Side-chain substitutions in a minibinder for a MarR-type protein

The target was an HTH marR-type domain-containing protein from Actinomycetes.

Target sequence: MNTAFGSRLGRTLGNDALMTTAQRRRSARTEGPTADQIEAVSRASRALVGIAASSIASVVDDVTVPQWRVLVMVDTRGPLNLAAVAAGLDVNPSNASRICDRLIKAGWLDRRESPTDRRNITLSLTADGRRLVTKVVRHRRRAITKALRGMAPRDRELVATAFDQFAAACGEPAEDAVSLIWPGGW

Starting minibinder sequence: SEEEVDEELKYEFYQLVKALASFLIEWGEMSEEDAEKLLSRIKNSNFEEAQKLASDFLKKYFQ

Computed backbone of the complex, before any changes:
């Protein structure tokens, strides 16, 4: 990374009429992002937030959003003990136990005693709980597929490449932050 | 207690609605006044009312 967002053009030749095509391309590359680029990414992010929110909306008649967070946590991290659930939700163990009991009663979670320590309880998804998570993942994938299908195949590849690069530039978000909106992991 | 669990779950509704409303305001699809009113109603309601308010919000703006 060799340049600040300074003006390189004004110091190379002293006259813009003499700039080469290579100098113009280099100057554009070292300058900050344009307003048009920022606006385009902002519009795309709006579509993605809409898809994520719509996928959550598809299950709000079956579970509450907070219950949904527990189901996703167990799905992505595998079977968890109660202490891990409490830590993931940032609630005391008594409240975590009550939240999980509600999910067990509703048929979304299963409780098992540890084979090595009967006091150590593990929580896993039932078949119904897994089907519910799968429903949201399928809704999300259908929305993305529909959007991509409306594009020419060449443009789909460009979008995939650009989003991979953008995600890398943003860095990996914390898993807990992602699971609220984007269940089932990546 | 059950009431503590309800308050923890209601807090999660509040945070989700707050995050999505901030995007809707930025996009010009919701006023700051409407968002503040909704968030206040969620905060001051019981769990069942908060759940309905959050669900209705999701369906209205994202269904």

All structures and effects described here came from computational assessment of the interface, not from laboratory measurement.

The first variant made the substitution L20R in the binder's first helix, where leucine rested against the target's A53. It was predicted to bind worse, so the starting sequence remained the working design. No reliable binding arrangement emerged for the variant. A long, charged arginine was probably a poor partner for the small nonpolar surface of an alanine.

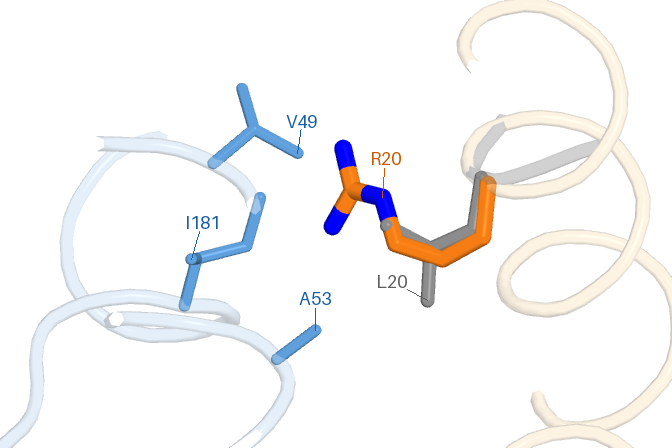
L20R laid onto the earlier design's pose near target V49, A53 and I181, with the old side chain in gray, the new one in orange and target residues in blue. In every panel, a dashed line is a polar contact in that particular model; the discussion ignores those that don't recur across predictions.

F62S changed a phenylalanine in the third helix that lay against target G50 and A53 and made a backbone hydrogen bond to S54. Predicted affinity was lower, and the variant could not be placed on the target with confidence. Glycine and alanine leave a shallow surface on a helix, which a broad ring can plausibly cover better than a serine.

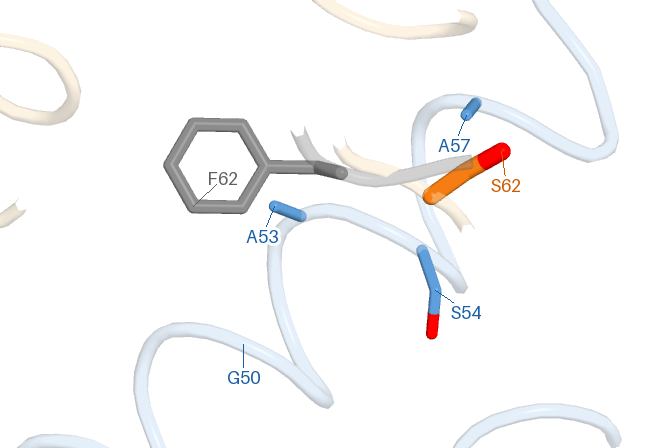
F62S beside target G50, A53, S54 and A57.

E2N+E29F replaced two glutamates. E2, in the first helix, formed salt bridges with target R98 and R102, while E29, in a loop, paired with target R46. Together the substitutions were predicted to be harmful, and neither was kept. The binding geometry was uncertain. Removing acids that faced arginines was a likely cost, but the blame could not be divided between them.

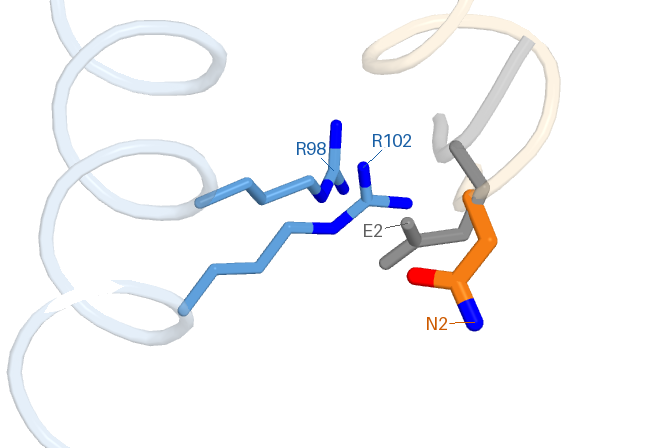
E2N with target R98 and R102.

V5E put an acid in place of a first-helix valine that nestled against target N95, R98 and R102. Predicted affinity stayed about the same, and valine was retained. The glutamate formed a salt bridge with R98 and hydrogen bonds with target S94 and N95, while the binder's E2 lost its bridge to R102. The polar gains may simply have offset the lost packing and pairing.

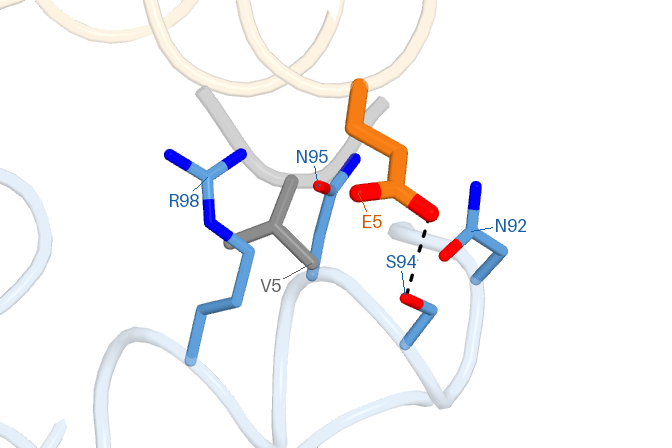
V5E near target N92, S94, N95 and R98, with the old binder laid onto the new pose.

In the third helix, F47L replaced a phenylalanine that only grazed target T64. The modelled interface improved, and this variant became the working design. Leucine itself just brushed target R102, so its own contacts did not explain the gain. Elsewhere, binder L9, F13 and L16 picked up packing against target T64, V60 and I56, respectively, while binder E8 left target V91. The smaller side chain may have let the binder settle differently.

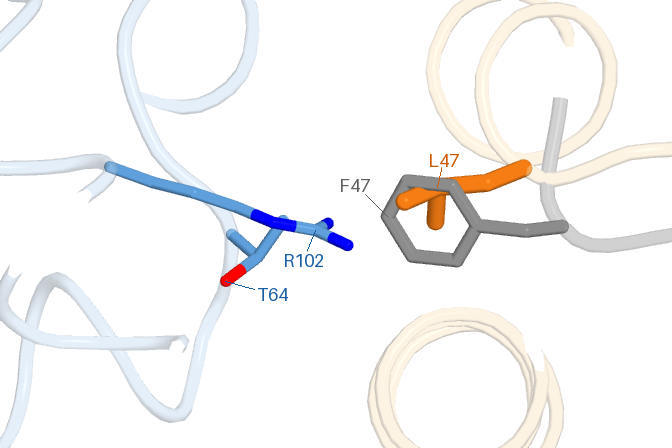
F47L with target T64 and R102.

D6E+S55E lengthened a first-helix aspartate that paired with target R102 and replaced a third-helix serine that hydrogen-bonded to target D61. This variant was predicted to bind worse and was set aside. E6 kept the salt bridge, whereas E55 touched target V60 but brought its negative charge close to D61. Binder L9 and F13 also lost their recently gained contacts. Repulsion was a plausible cause, although either substitution could have contributed.

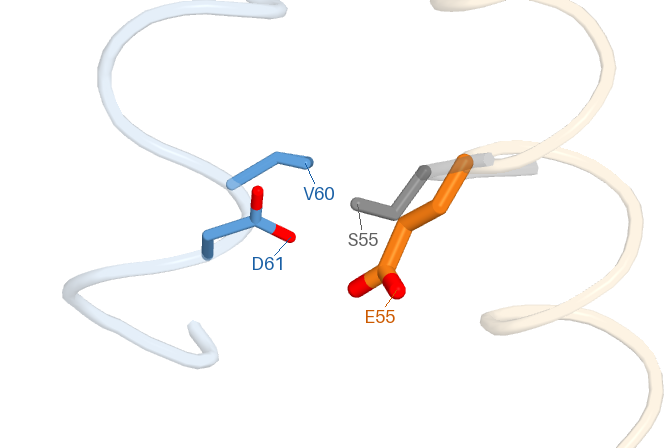
S55E next to target V60 and D61.

S1D+D6Q added an acid at the binder's N-terminus, where serine made only glancing contact with target N95 and R98, and removed the acid that paired with R102. The modelled interface deteriorated. D1 scarcely reached R98, Q6 scarcely reached R102, and binder V5 lost its packing against R102. A charge on the terminal loop apparently did not make up for a salt bridge from the helix, though the two effects were not separated.

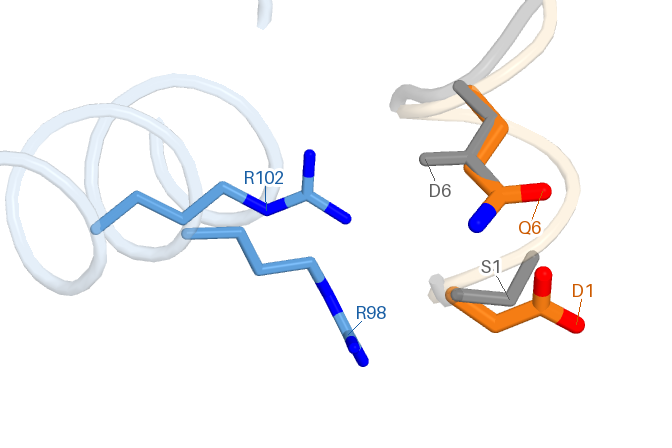
S1D+D6Q with target R98 and R102.

Q51N shortened a third-helix glutamine that hydrogen-bonded to the backbone of target V60. The substitution was predicted to be harmless but offered no advantage, so Q51 stayed. Asparagine leaned on target T64 instead, and packing shifted elsewhere, with binder F13 trading target V60 for P66. The gains and losses seem to have roughly cancelled.

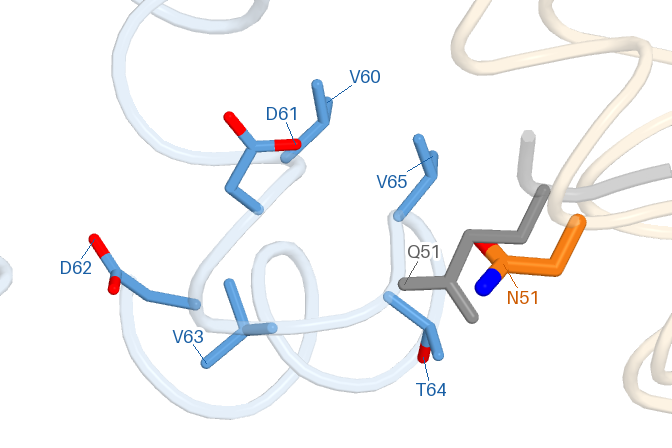
Q51N alongside the target stretch from V60 to V65.

E2K reversed the charge of the binder glutamate that bridged target R98 and R102. Predicted affinity fell, and E2 was kept. The lysine sat close to the positive R102, and binder V5 lost contact with target N95. Attraction had probably given way to repulsion, a reading that also fitted the earlier loss of this acid in E2N+E29F.

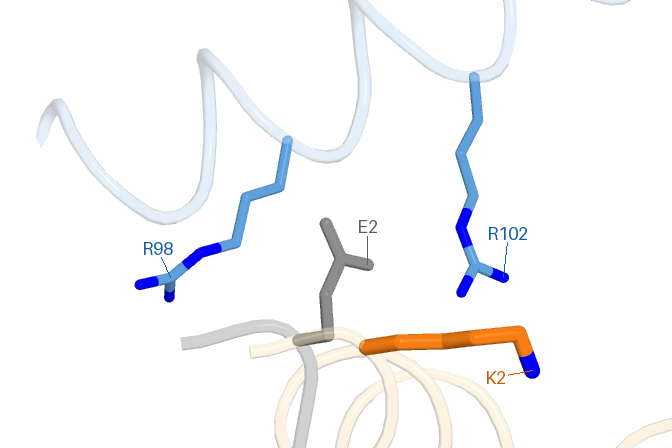
E2K facing target R98 and R102.

F62Q put glutamine in place of the binder ring that covered target G50 and A53. The variant was predicted to bind far worse, and its position on the target could not be established reliably. Glutamine is longer than the serine tried before, so reach alone seemed insufficient. This patch more likely favored a flat, nonpolar face, and F62 stayed.

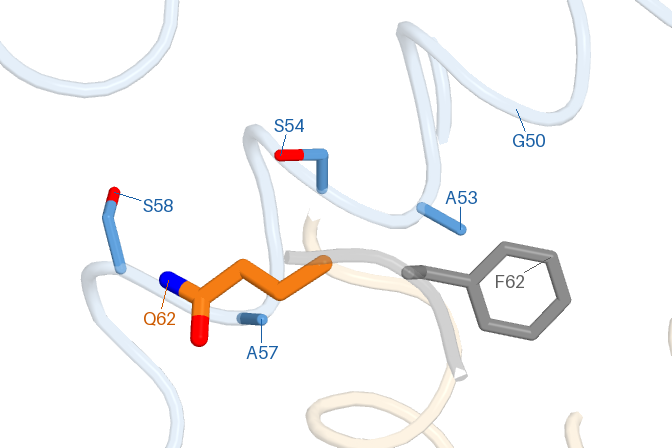
F62Q with target G50, A53, S54, A57 and S58.

V5L enlarged the first-helix valine lying against target N95, R98 and R102. Predicted affinity was much higher, and the substitution joined F47L in the working design. Leucine kept those partners and also reached target I99, which binder L9 stopped touching. At the other end of the chain, binder Q63 gained a hydrogen bond to the backbone of target S54. Fuller nonpolar packing from position 5 probably helped in this setting.

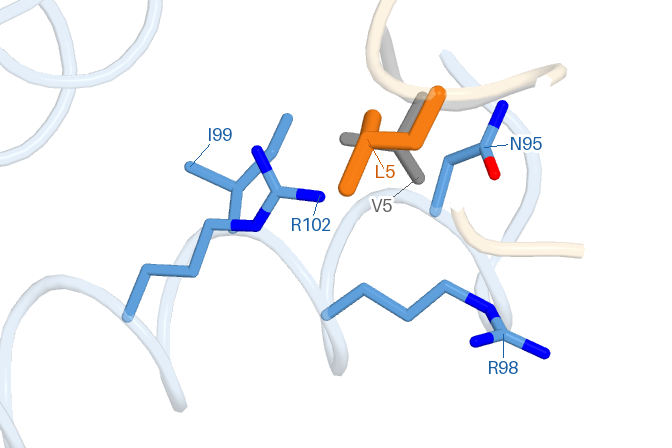
V5L among target N95, R98, I99 and R102.

F62T introduced a short, branched side chain where the binder's phenylalanine met target G50, A53 and S54. The modelled interface deteriorated sharply. Threonine touched A53 and S54 but lost G50 and the backbone hydrogen bond, and the binder's neighboring Q63 lost its contacts with target S54 and A57. As with serine and glutamine, the likely problem was the missing coverage of the ring.

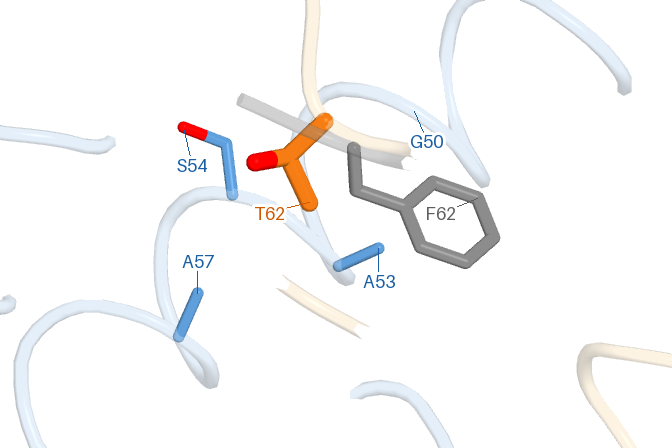
F62T against target G50, A53, S54 and A57.

F13S exchanged a first-helix phenylalanine, seated on target V60, T64 and V65, for serine. It was predicted to be very harmful and was not carried forward. Serine only skimmed target P66, and binder Q51 lost its hydrogen bonds to the target backbone. A new salt bridge between binder E12 and target R69 apparently could not compensate for leaving a largely nonpolar patch uncovered.

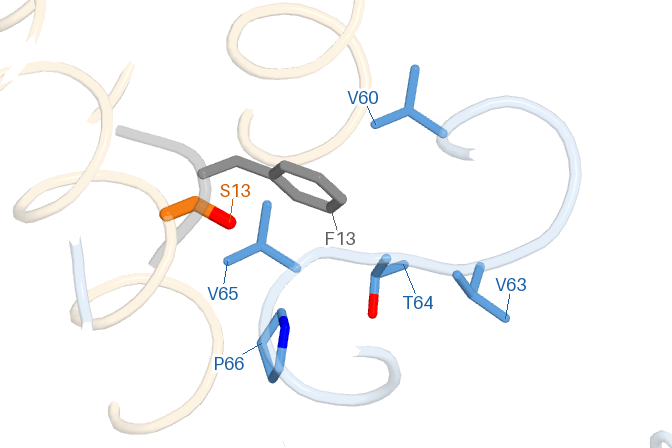
F13S with target V60, V63, T64, V65 and P66.

L9E+E12S altered two first-helix residues, a leucine that contacted target T64 and P66 and a glutamate that lay against V65 and P66. The pair was predicted to be helpful, and both entered the working design. E9 preserved the leucine's packing while adding hydrogen bonds to target T64 and Q67 and a salt bridge to R102. S12 still touched V65. Glutamate plausibly suited this boundary because its carbon stem could pack while its tip reached polar partners, but neither substitution was tested alone.

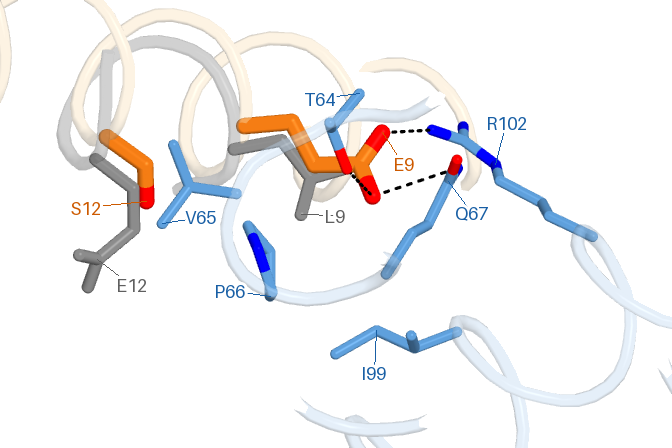
L9E+E12S near target T64, V65, P66, Q67, I99 and R102.

L5V returned binder position 5 to valine, replacing a leucine that now touched target R98, I99 and R102. The variant was predicted to bind better and became the working design. Valine held all those contacts and added target N95. Binder S1 and E4 gained hydrogen bonds to N95 as E8 lost its own, and E2 regained its bridge to R98. The preference here thus seemed to depend on the neighbors: with E9 and S12 present, valine could reach I99, and leucine's extra length may no longer have been useful.

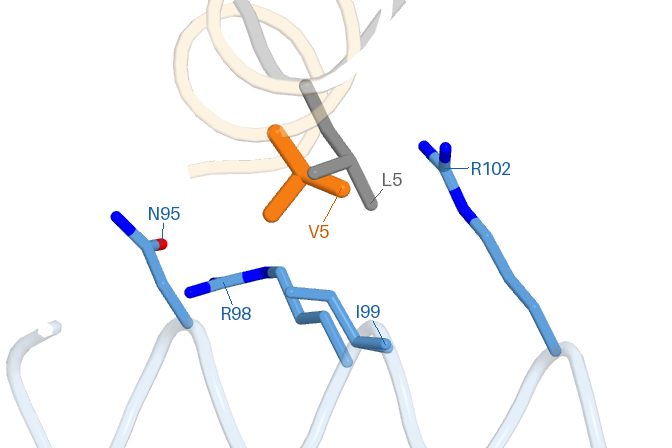
L5V with target N95, R98, I99 and R102.

F13Y added a hydroxyl to the binder ring resting on target V60, T64 and V65. Predicted affinity dropped, so phenylalanine stayed. Tyrosine made a hydrogen bond to the backbone of target V63 and kept T64, but lost both V60 and V65. Taken with F13S, this suggested that packing on those valines mattered more than an added polar bond.

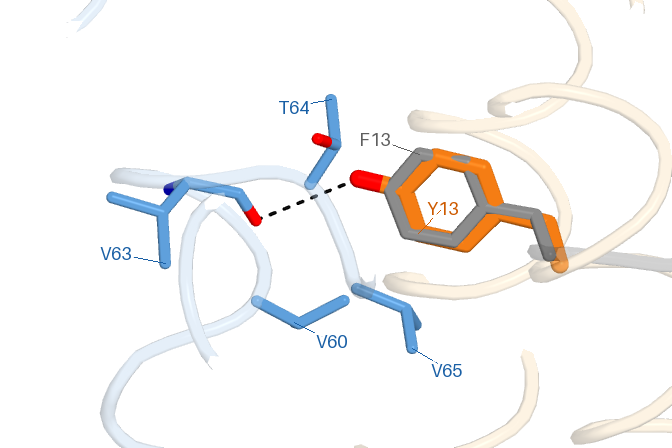
F13Y beside target V60, V63, T64 and V65.

D6E, this time alone, extended the binder aspartate that paired with target R102. The substitution was predicted to be harmful and was dropped. The salt bridge persisted and no other contact changed, so the contacts did not explain the result. One possibility was that the longer, more flexible acid was harder to hold in place.

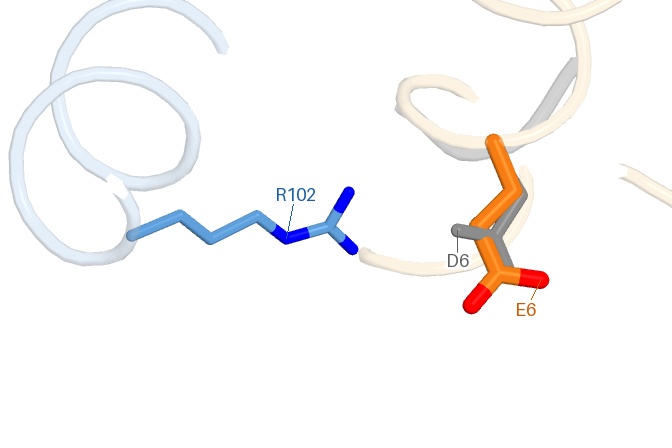
D6E opposite target R102.

E4K reversed the charge of a first-helix glutamate that hydrogen-bonded to target N95. The modelled interface deteriorated, leaving the working design unchanged. Lysine made little contact with N95. Although binder E8 gained a hydrogen bond to that residue, S1 lost its own, and V5 came away from target I99. Extra positive charge near the target's arginines may also have been unfavorable.

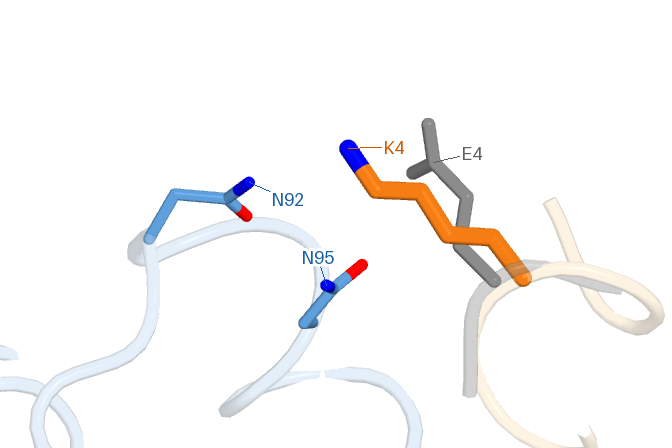
E4K with target N92 and N95.

The best design overall was the one obtained after L5V. It differed from the start by L9E+E12S+F47L, had a confidently modelled interface and was predicted to bind far better than the starting design.

Final sequence: SEEEVDEEEKYSFYQLVKALASFLIEWGEMSEEDAEKLLSRIKNSNLEEAQKLASDFLKKYFQ

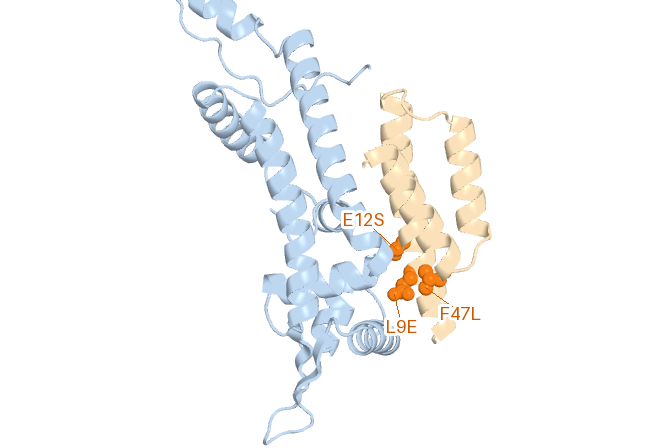
The whole final complex, with the target in pale blue, the binder in pale orange and the side chains that differ from the start as orange spheres.

For this target, the predictions favored phenylalanine at two binder positions: F13 over target V60, T64 and V65, and F62 over target G50 and A53. Every replacement tried at either lowered predicted affinity, even tyrosine at 13. Leucine was preferred to arginine at binder position 20, facing A53, and to phenylalanine at 47, which had little direct contact. Binder F23 and W27 covered target V49 and binder K59 paired with target D61, but those positions were never varied.

Around target N95, R98 and R102, the predictions favored an acidic first helix, with glutamate at binder positions 2 and 4, the shorter aspartate at 6, and glutamate at 9 in combination with serine at 12. Position 5 did best with a nonpolar side chain that reached target I99, its preferred size depending on its neighbors. The predictions argued against lysine at binder positions 2 and 4, against polar replacements for F13 and F62 and, less certainly, against an acid at 55 beside the target's D61.